The target is pyroglutamyl-peptidase I from the Asgard group of archaea, a type of enzyme that removes pyroglutamate from the amino terminus of peptides. Its binder-facing site spans helices and adjoining loops, combining acidic side chains with a hydrophobic patch.

Target sequence: MSPDSPIALLTGYEPFDEYSINPSAEIAKELDGKQIGRYIVKGVVLPLDYESVPDRIRTLITSAKPELILCMGQASRAAISLERLAKNVVNTKREDNYGNIPSSYIIDTDAPAAYFSNLDLDRLVELLKEEGIPAYVSSDAGTYGCNLVLFHVLQMVHDGLIDSKAGFIHIPCMPEQAVEKDKMSLPTMPFELSLRAVRLVLMHL

The starting design is a helical minibinder of 82 residues: GDDDADEEPKLSPAQKEEYRAAVRYFRERARILFNRLMKDGSPEAKAKLAKLAELNDKMLAIYKTGNMKKLQALIDQLDALR

Folding the sequences together gives this model.
């Protein structure tokens, strides 16, 4: 074991009101502290609080100095999806604690319309498919916390503040979630398959 | 400290807006400082980044409470860190 192994910051999100669990949080917790490939993983569960996410990410970057930043979120998709880009948009009917809605749907008026991941996503998708794991490259990280965290991370890379590799993986809901909410048509993937997918991605970055 | 002290004081609409403006001030100044220190990269800048991360953690603990005293103390520490 190398004491100088680079850090991979691996983030997931806490469960949202509708579900008691979130596979991205469970994967982040499971892999925290482990050596995977050349990385020691720093797994972190983020609150679903879009106002605080940029501050939390900057603090994590300061302490962990990660060579790789891999953020994760849950999506109602039947496959692992690797996000190509983050958009400079908050496109949601978001209400803060007091019913106020942000006056602008632009995240940063001084930034371009989008930032691209610097991961070789096509190669990672082919790797996952070779291992029997459904996967694809997505161009839609959503319009909420997942896109927001990715936007801020990629902005720091683009602006030269960090030289990390950075990307986002959307993790399918688990079958247990479909049963818990009696939503039997919910697209799901068994947890162990999603966990294996994330391990493979980390091993090949 | 006081074990039953109300840390979420009752605020008028004007006081709530003043608090939110102070939170925005802290966040913008902290972001600018973070960007500058990250580009600097010196040992002194790295030490300041660690202190800034500590201040951010404290701000995250209070930013919804409305406690202007605590928030102002954090702003003063942030300004002194520059």

All structures and binding effects described here are computed and would need confirming by experiment.

## Variant 1

The Arg27Ser/Lys39Arg/Tyr63Arg variant is predicted to bind far less tightly than the starting design, the initial running best. Originally, binder Arg27 forms a salt bridge with target Asp55, Lys39 rests against target Leu161, and Tyr63 hydrogen-bonds to target Asp49. The variant cannot be placed reliably, so the loss cannot be traced to one contact.

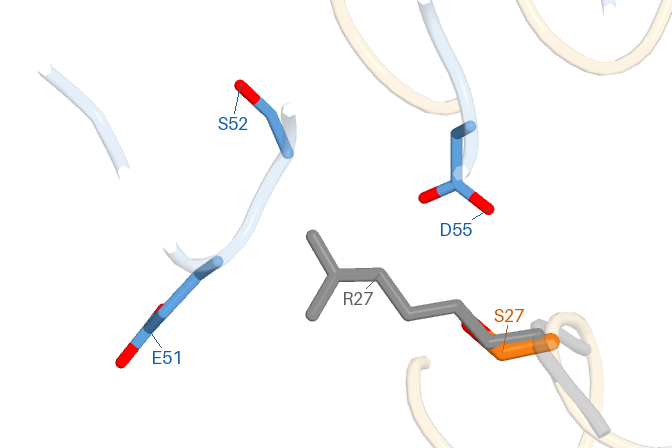
Arg27Ser overlaid on the earlier pose, with the old side chain gray, the new one orange, and target Glu51, Ser52 and Asp55 blue. Each close-up shows one of several predicted models, with close polar atoms joined by dashes; the text follows the consensus of the predictions, so the two can differ.

## Variant 2

The binder is changed by Phe34Tyr/Leu60Gln/Lys64Phe, and predicted binding is severely impaired. In the running best, Phe34 lies against target Arg58 and Met156, Leu60 against target Ser52 and Arg56, and Lys64 pairs with target Asp49. Adding polarity to two packing residues while removing a charge may weaken all these contacts.

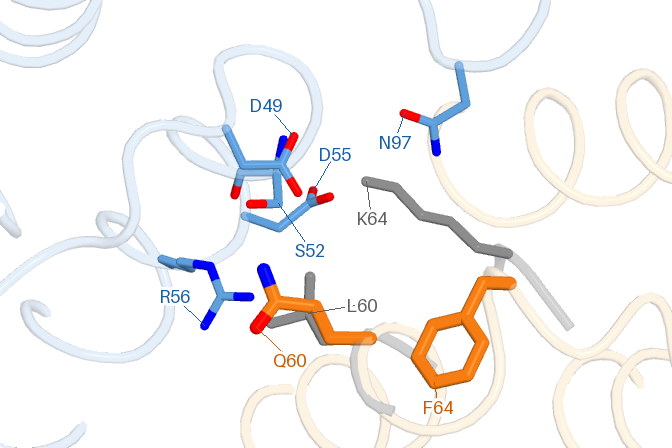
Lys64Phe/Leu60Gln overlaid on the earlier pose, near target Asp49, Ser52 and Arg56.

## Variant 3

Introducing Arg27Glu/Arg31Val is expected to lower binding sharply. Glutamate brings negative charge toward target Glu51 and Asp55, which suggests repulsion. Valine may also be too short to reach target Arg58 as binder Arg31 does.

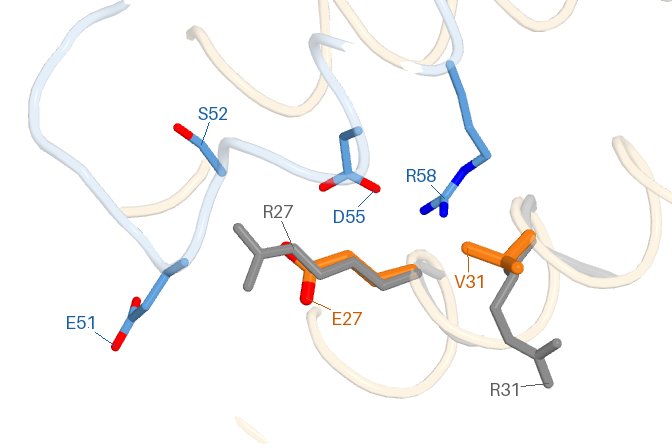
Arg27Glu/Arg31Val overlaid on the earlier pose, near target Glu51, Asp55 and Arg58.

## Variant 4

The Arg27Leu/Met38Lys/Asp57Val variant performs far worse than the running best in predicted binding. Leucine offers target Asp55 no polar partner, and lysine puts a charge where binder Met38 meets the hydrophobic target Leu161. Either could matter more than losing binder Asp57, which only grazes target Thr59.

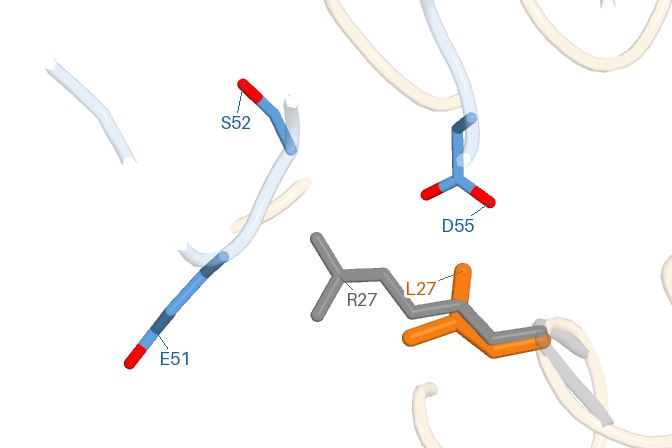
Arg27Leu overlaid on the earlier pose, near target Glu51 and Asp55.

## Variant 5

The Arg27Tyr/Phe34Met/Asp57Gln variant is modelled as binding much less tightly than the running best. It gives up both the charge that pairs with target Asp55 and the ring that covers target Arg58 and Met156. Flexible methionine may be a poor substitute for that flat surface.

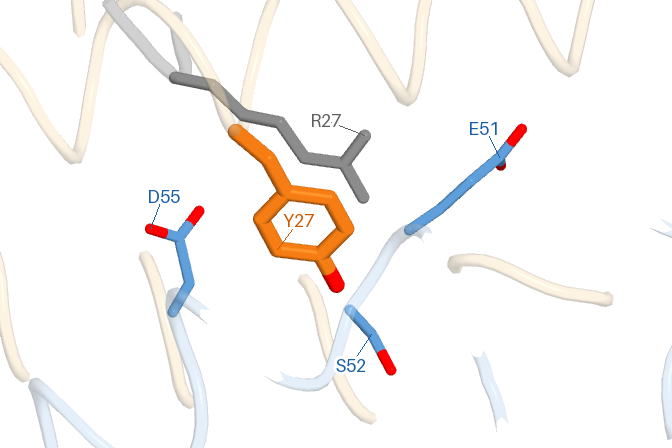
Arg27Tyr beside target Glu51, Ser52 and Asp55.

## Variant 6

With Arg27Glu/Asp57His/Lys64Glu, a large impairment of binding is predicted. The binder residues that form salt bridges with target Asp55 and Asp49 both become acidic, plausibly turning attraction into repulsion.

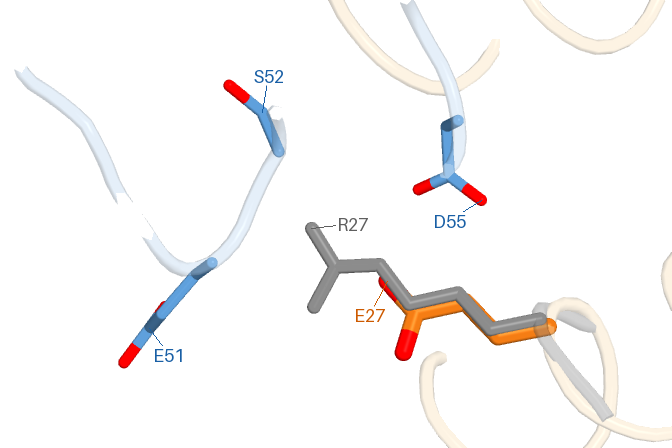
Arg27Glu overlaid on the earlier pose, near target Glu51 and Asp55.

## Variant 7

Introducing Ala45Gly/Asn56Asp/Asp79Lys lowers predicted binding. Binder Ala45 and Asp79 have no lasting target contact, and Asn56 only brushes target Thr59, so the contacts explain little. Glycine may loosen the second helix, or the new aspartate may repel target Asp55.

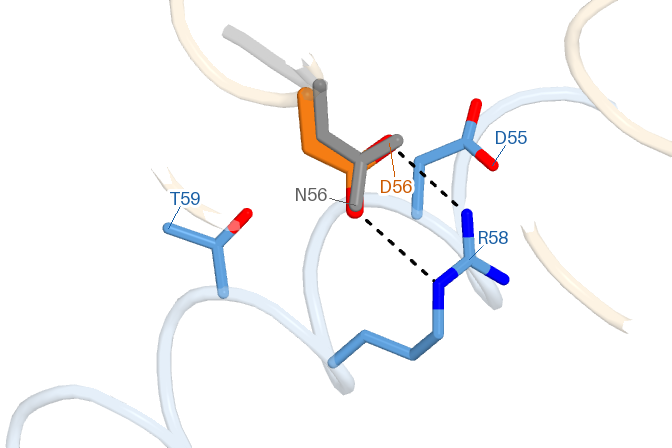
Asn56Asp beside target Asp55, Arg58 and Thr59.

## Variant 8

The Arg27Tyr/Asp57Gly/Lys64Arg variant is predicted to perform far worse than the running best. Arginine preserves the charge facing target Asp49, so likelier causes are a bulky ring beside target Asp55 and a flexible glycine within the binder's second helix.

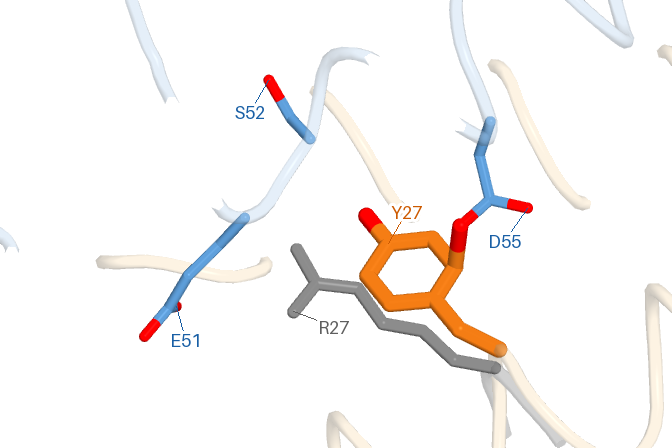
Arg27Tyr with target Glu51, Ser52 and Asp55.

## Variant 9

The Phe34Gln/Lys39Ile/Asp57His variant is expected to bind far less tightly than the running best. Polar glutamine probably suits target Met156 less well than phenylalanine does, and branched isoleucine may disturb the contact with target Leu161. No dependable bound structure emerges to test either idea.

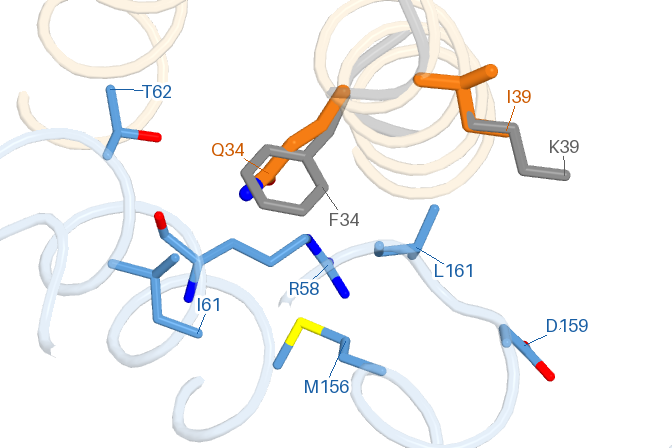
Phe34Gln/Lys39Ile overlaid on the earlier pose, near target Arg58, Met156 and Leu161.

## Variant 10

The binder is changed by Asn35Ser/Lys39Arg/Lys64Arg, and predicted binding is enhanced. Binder Ser35 and Arg39 touch target Leu161, as their predecessors do. Arg64 keeps the salt bridge to target Asp49 and adds packing against target Tyr98. Its flat guanidinium group suits both a carboxylate and an aromatic ring, which may explain the gain. All three replacements are carried forward.

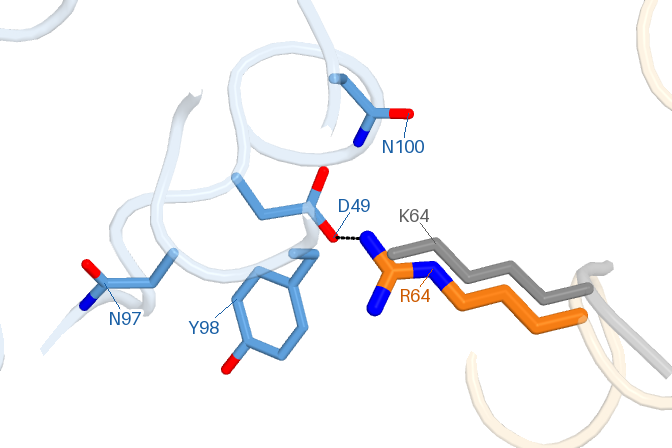
Lys64Arg beside target Asp49, Asn97 and Tyr98.

## Variant 11

Introducing Phe34Tyr/Ile75Val/Leu78Val is computed to lower binding greatly from the new running best. Tyrosine adds a hydroxyl to the ring lying against target Arg58 and Met156, where it may be hard to accommodate. Binder Ile75 and Leu78 make no persistent target contact, but shortening them could destabilize the fold.

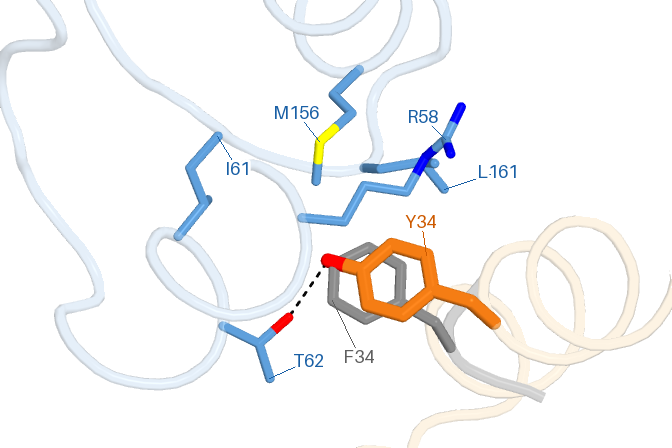
Phe34Tyr beside target Arg58, Met156 and Leu161.

## Variant 12

The Arg27Ser/Arg31Lys/Asn56Thr variant performs far better than the running best in predicted binding. Binder position 27 trades salt bridges with target Glu51 and Asp55 for a serine hydrogen bond to Asp55. Lys31 still lies against target Arg58 and gains a salt bridge to target Asp108. Thr56 settles against target Asp55, whereas asparagine only skims target Thr59. Binder Leu60 and Tyr63 also gain packing, against target Asp55 and Asp49 respectively.

Smaller side chains may let the helices seat more closely, although no single replacement can take the credit. All three are kept.

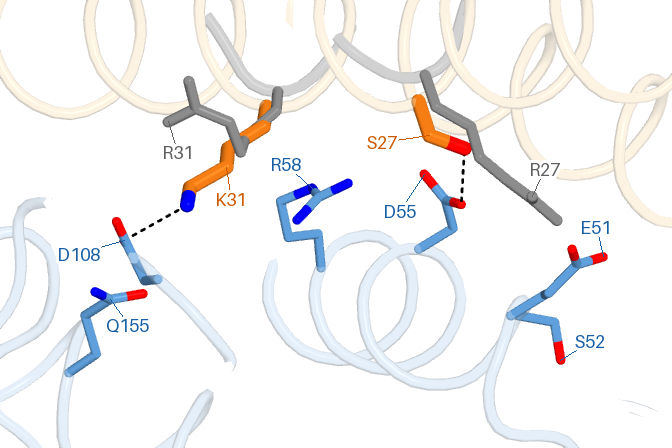
Arg27Ser/Arg31Lys beside target Glu51, Asp55, Arg58 and Asp108.

## Variant 13

The Ser27Ala/Phe34Leu/Ser35Val variant is predicted to bind much less tightly than the running best. Alanine lacks the hydroxyl that bonds to target Asp55, and leucine offers target Arg58 and Met156 no ring. Valine, though hydrophobic like its target neighbour Leu161, may fit the binder helix poorly.

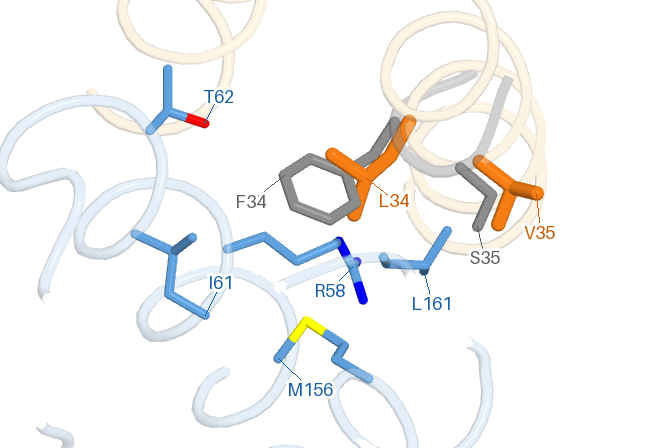
Phe34Leu/Ser35Val overlaid on the earlier pose, near target Arg58, Met156 and Leu161.

## Variant 14

After Ala30Val/Lys31Arg/Phe34Ile, computed binding is severely impaired. Valine may crowd target Asp55 and Arg58, which binder Ala30 just reaches, and arginine may not reproduce the lysine's bridge to target Asp108. Isoleucine keeps position 34 hydrophobic, hinting that shape also matters there.

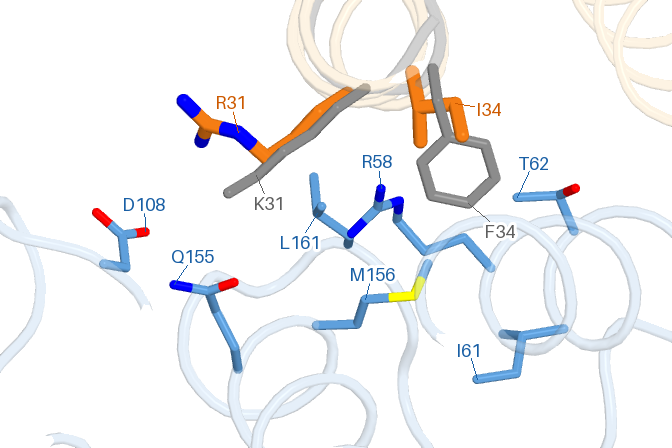
Phe34Ile/Lys31Arg beside target Arg58, Asp108 and Met156.

## Variant 15

Introducing Lys46Arg/Tyr63Arg raises predicted binding. Binder position 46 has no stable target contact before or after, making position 63 the likelier cause. There, tyrosine's hydrogen bond to target Asp49 gives way to salt bridges with target Asp49 and Glu51. Contact with target Ser52 remains, and a backbone hydrogen bond to target Tyr98 appears. Both replacements are carried forward.

The running best now contains every replacement from the unsuccessful variant 1, so their effect evidently depends on the surrounding sequence.

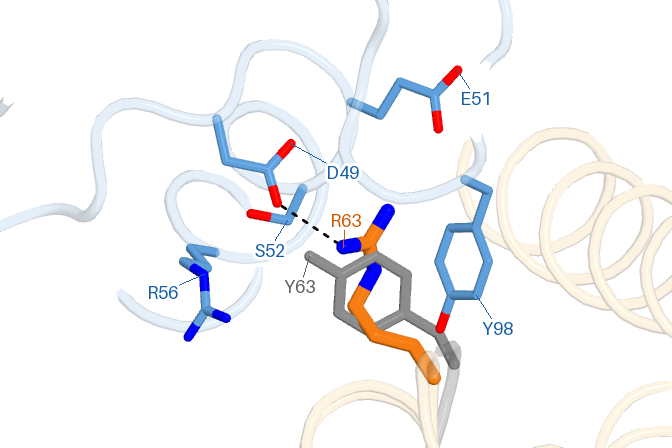
Tyr63Arg beside target Asp49, Glu51, Ser52 and Tyr98.

## Variant 16

The Arg24Thr/Ala30Glu/Ala53Arg variant is expected to perform far worse than the running best. Binder Ala53 fits against target Thr59 and Thr62, where arginine may lack room, and Glu30 would bring a like charge near target Asp55. Binder Arg24 has only a glancing contact with target Asn100 to lose.

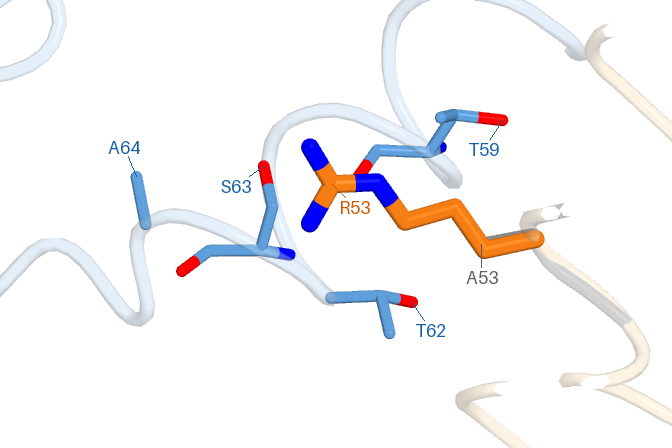
Ala53Arg overlaid on the earlier pose, near target Thr59 and Thr62.

## Variant 17

The Glu17Asp/Met38Phe/Arg64Tyr variant is modelled as binding less tightly than the running best. Binder position 17 stays out of steady contact. Phe38 reaches target Ile61 and Ile162 as well as Leu161, but binder Phe34 shifts from target Met156 to Leu161. Tyr64 hydrogen-bonds to target Asp49 and Asn100, giving up the salt bridge and the backbone bond to target Tyr98. These losses seem to outweigh the gains, which include a salt bridge from binder Arg24 to target Glu51.

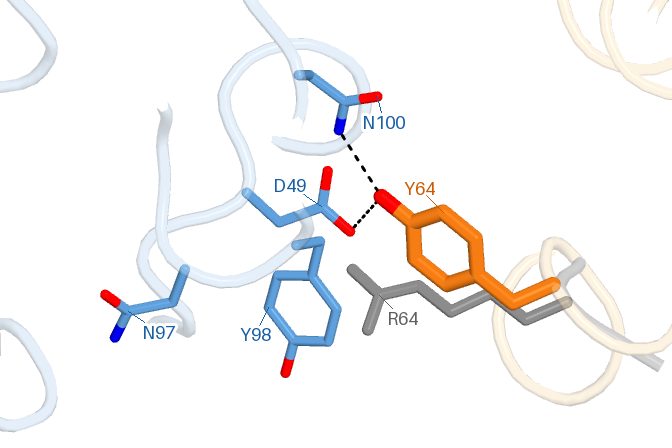
Arg64Tyr beside target Asp49, Tyr98 and Asn100.

## Variant 18

The binder is changed by Arg24His/Ser35Asn/Leu49Lys, and predicted binding falls steeply. Binder Arg24 and Leu49 only graze target Asn100 and Thr62 respectively, and both serine and asparagine at position 35 can touch target Leu161. The contacts therefore leave the size of this loss unexplained.

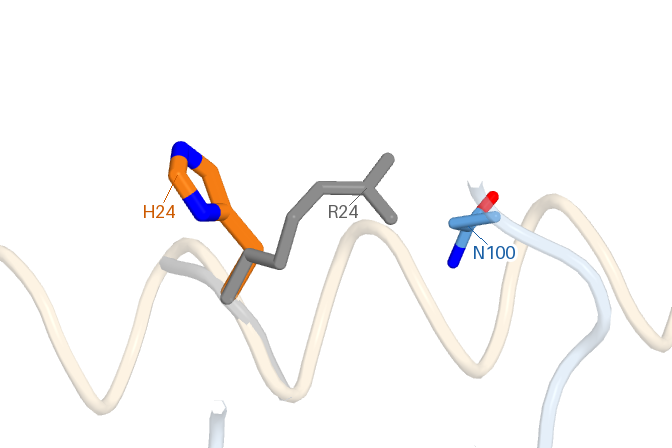
Arg24His overlaid on the earlier pose, near target Asn100.

## What the predictions favor

The overall best is variant 15, which combines Arg27Ser/Arg31Lys/Asn35Ser/Lys39Arg/Lys46Arg/Asn56Thr/Tyr63Arg/Lys64Arg. It is predicted to bind far better than the starting design, through a confidently modelled interface.

Final sequence: GDDDADEEPKLSPAQKEEYRAAVRYFSERAKILFSRLMRDGSPEARAKLAKLAELTDKMLAIRRTGNMKKLQALIDQLDALR

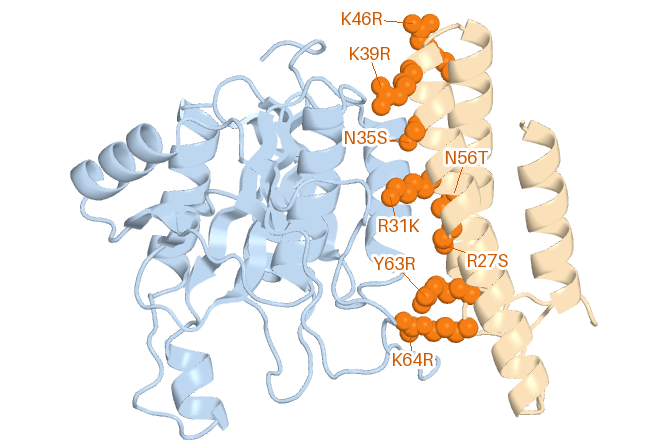
The final complex, with the target pale blue, the binder pale orange, and side chains that differ from the start as orange spheres.

The predictions favor positive charge facing the target's acidic loops: binder Arg63 and Arg64 around target Asp49, Glu51 and Tyr98, and Lys31 opposite target Asp108. Beside target Asp55, they favor the small polar Ser27 and Thr56, at least in combination with Lys31.

Packing rests on binder Phe34 against target Arg58 and Met156, with binder Ser35, Met38 and Arg39 surrounding target Leu161. The binder's small Ala53 and hydrophobic Leu60 lie along the target helix. Every variant lacking Phe34 fares far worse, although each also carries other replacements.

The predictions argue against acidic residues facing target Asp49 or Asp55, larger side chains at binder positions 30 and 53, and loss of positive charge at binder position 64. Because the replacements come in groups, each preference is an inference that may change with its neighbours.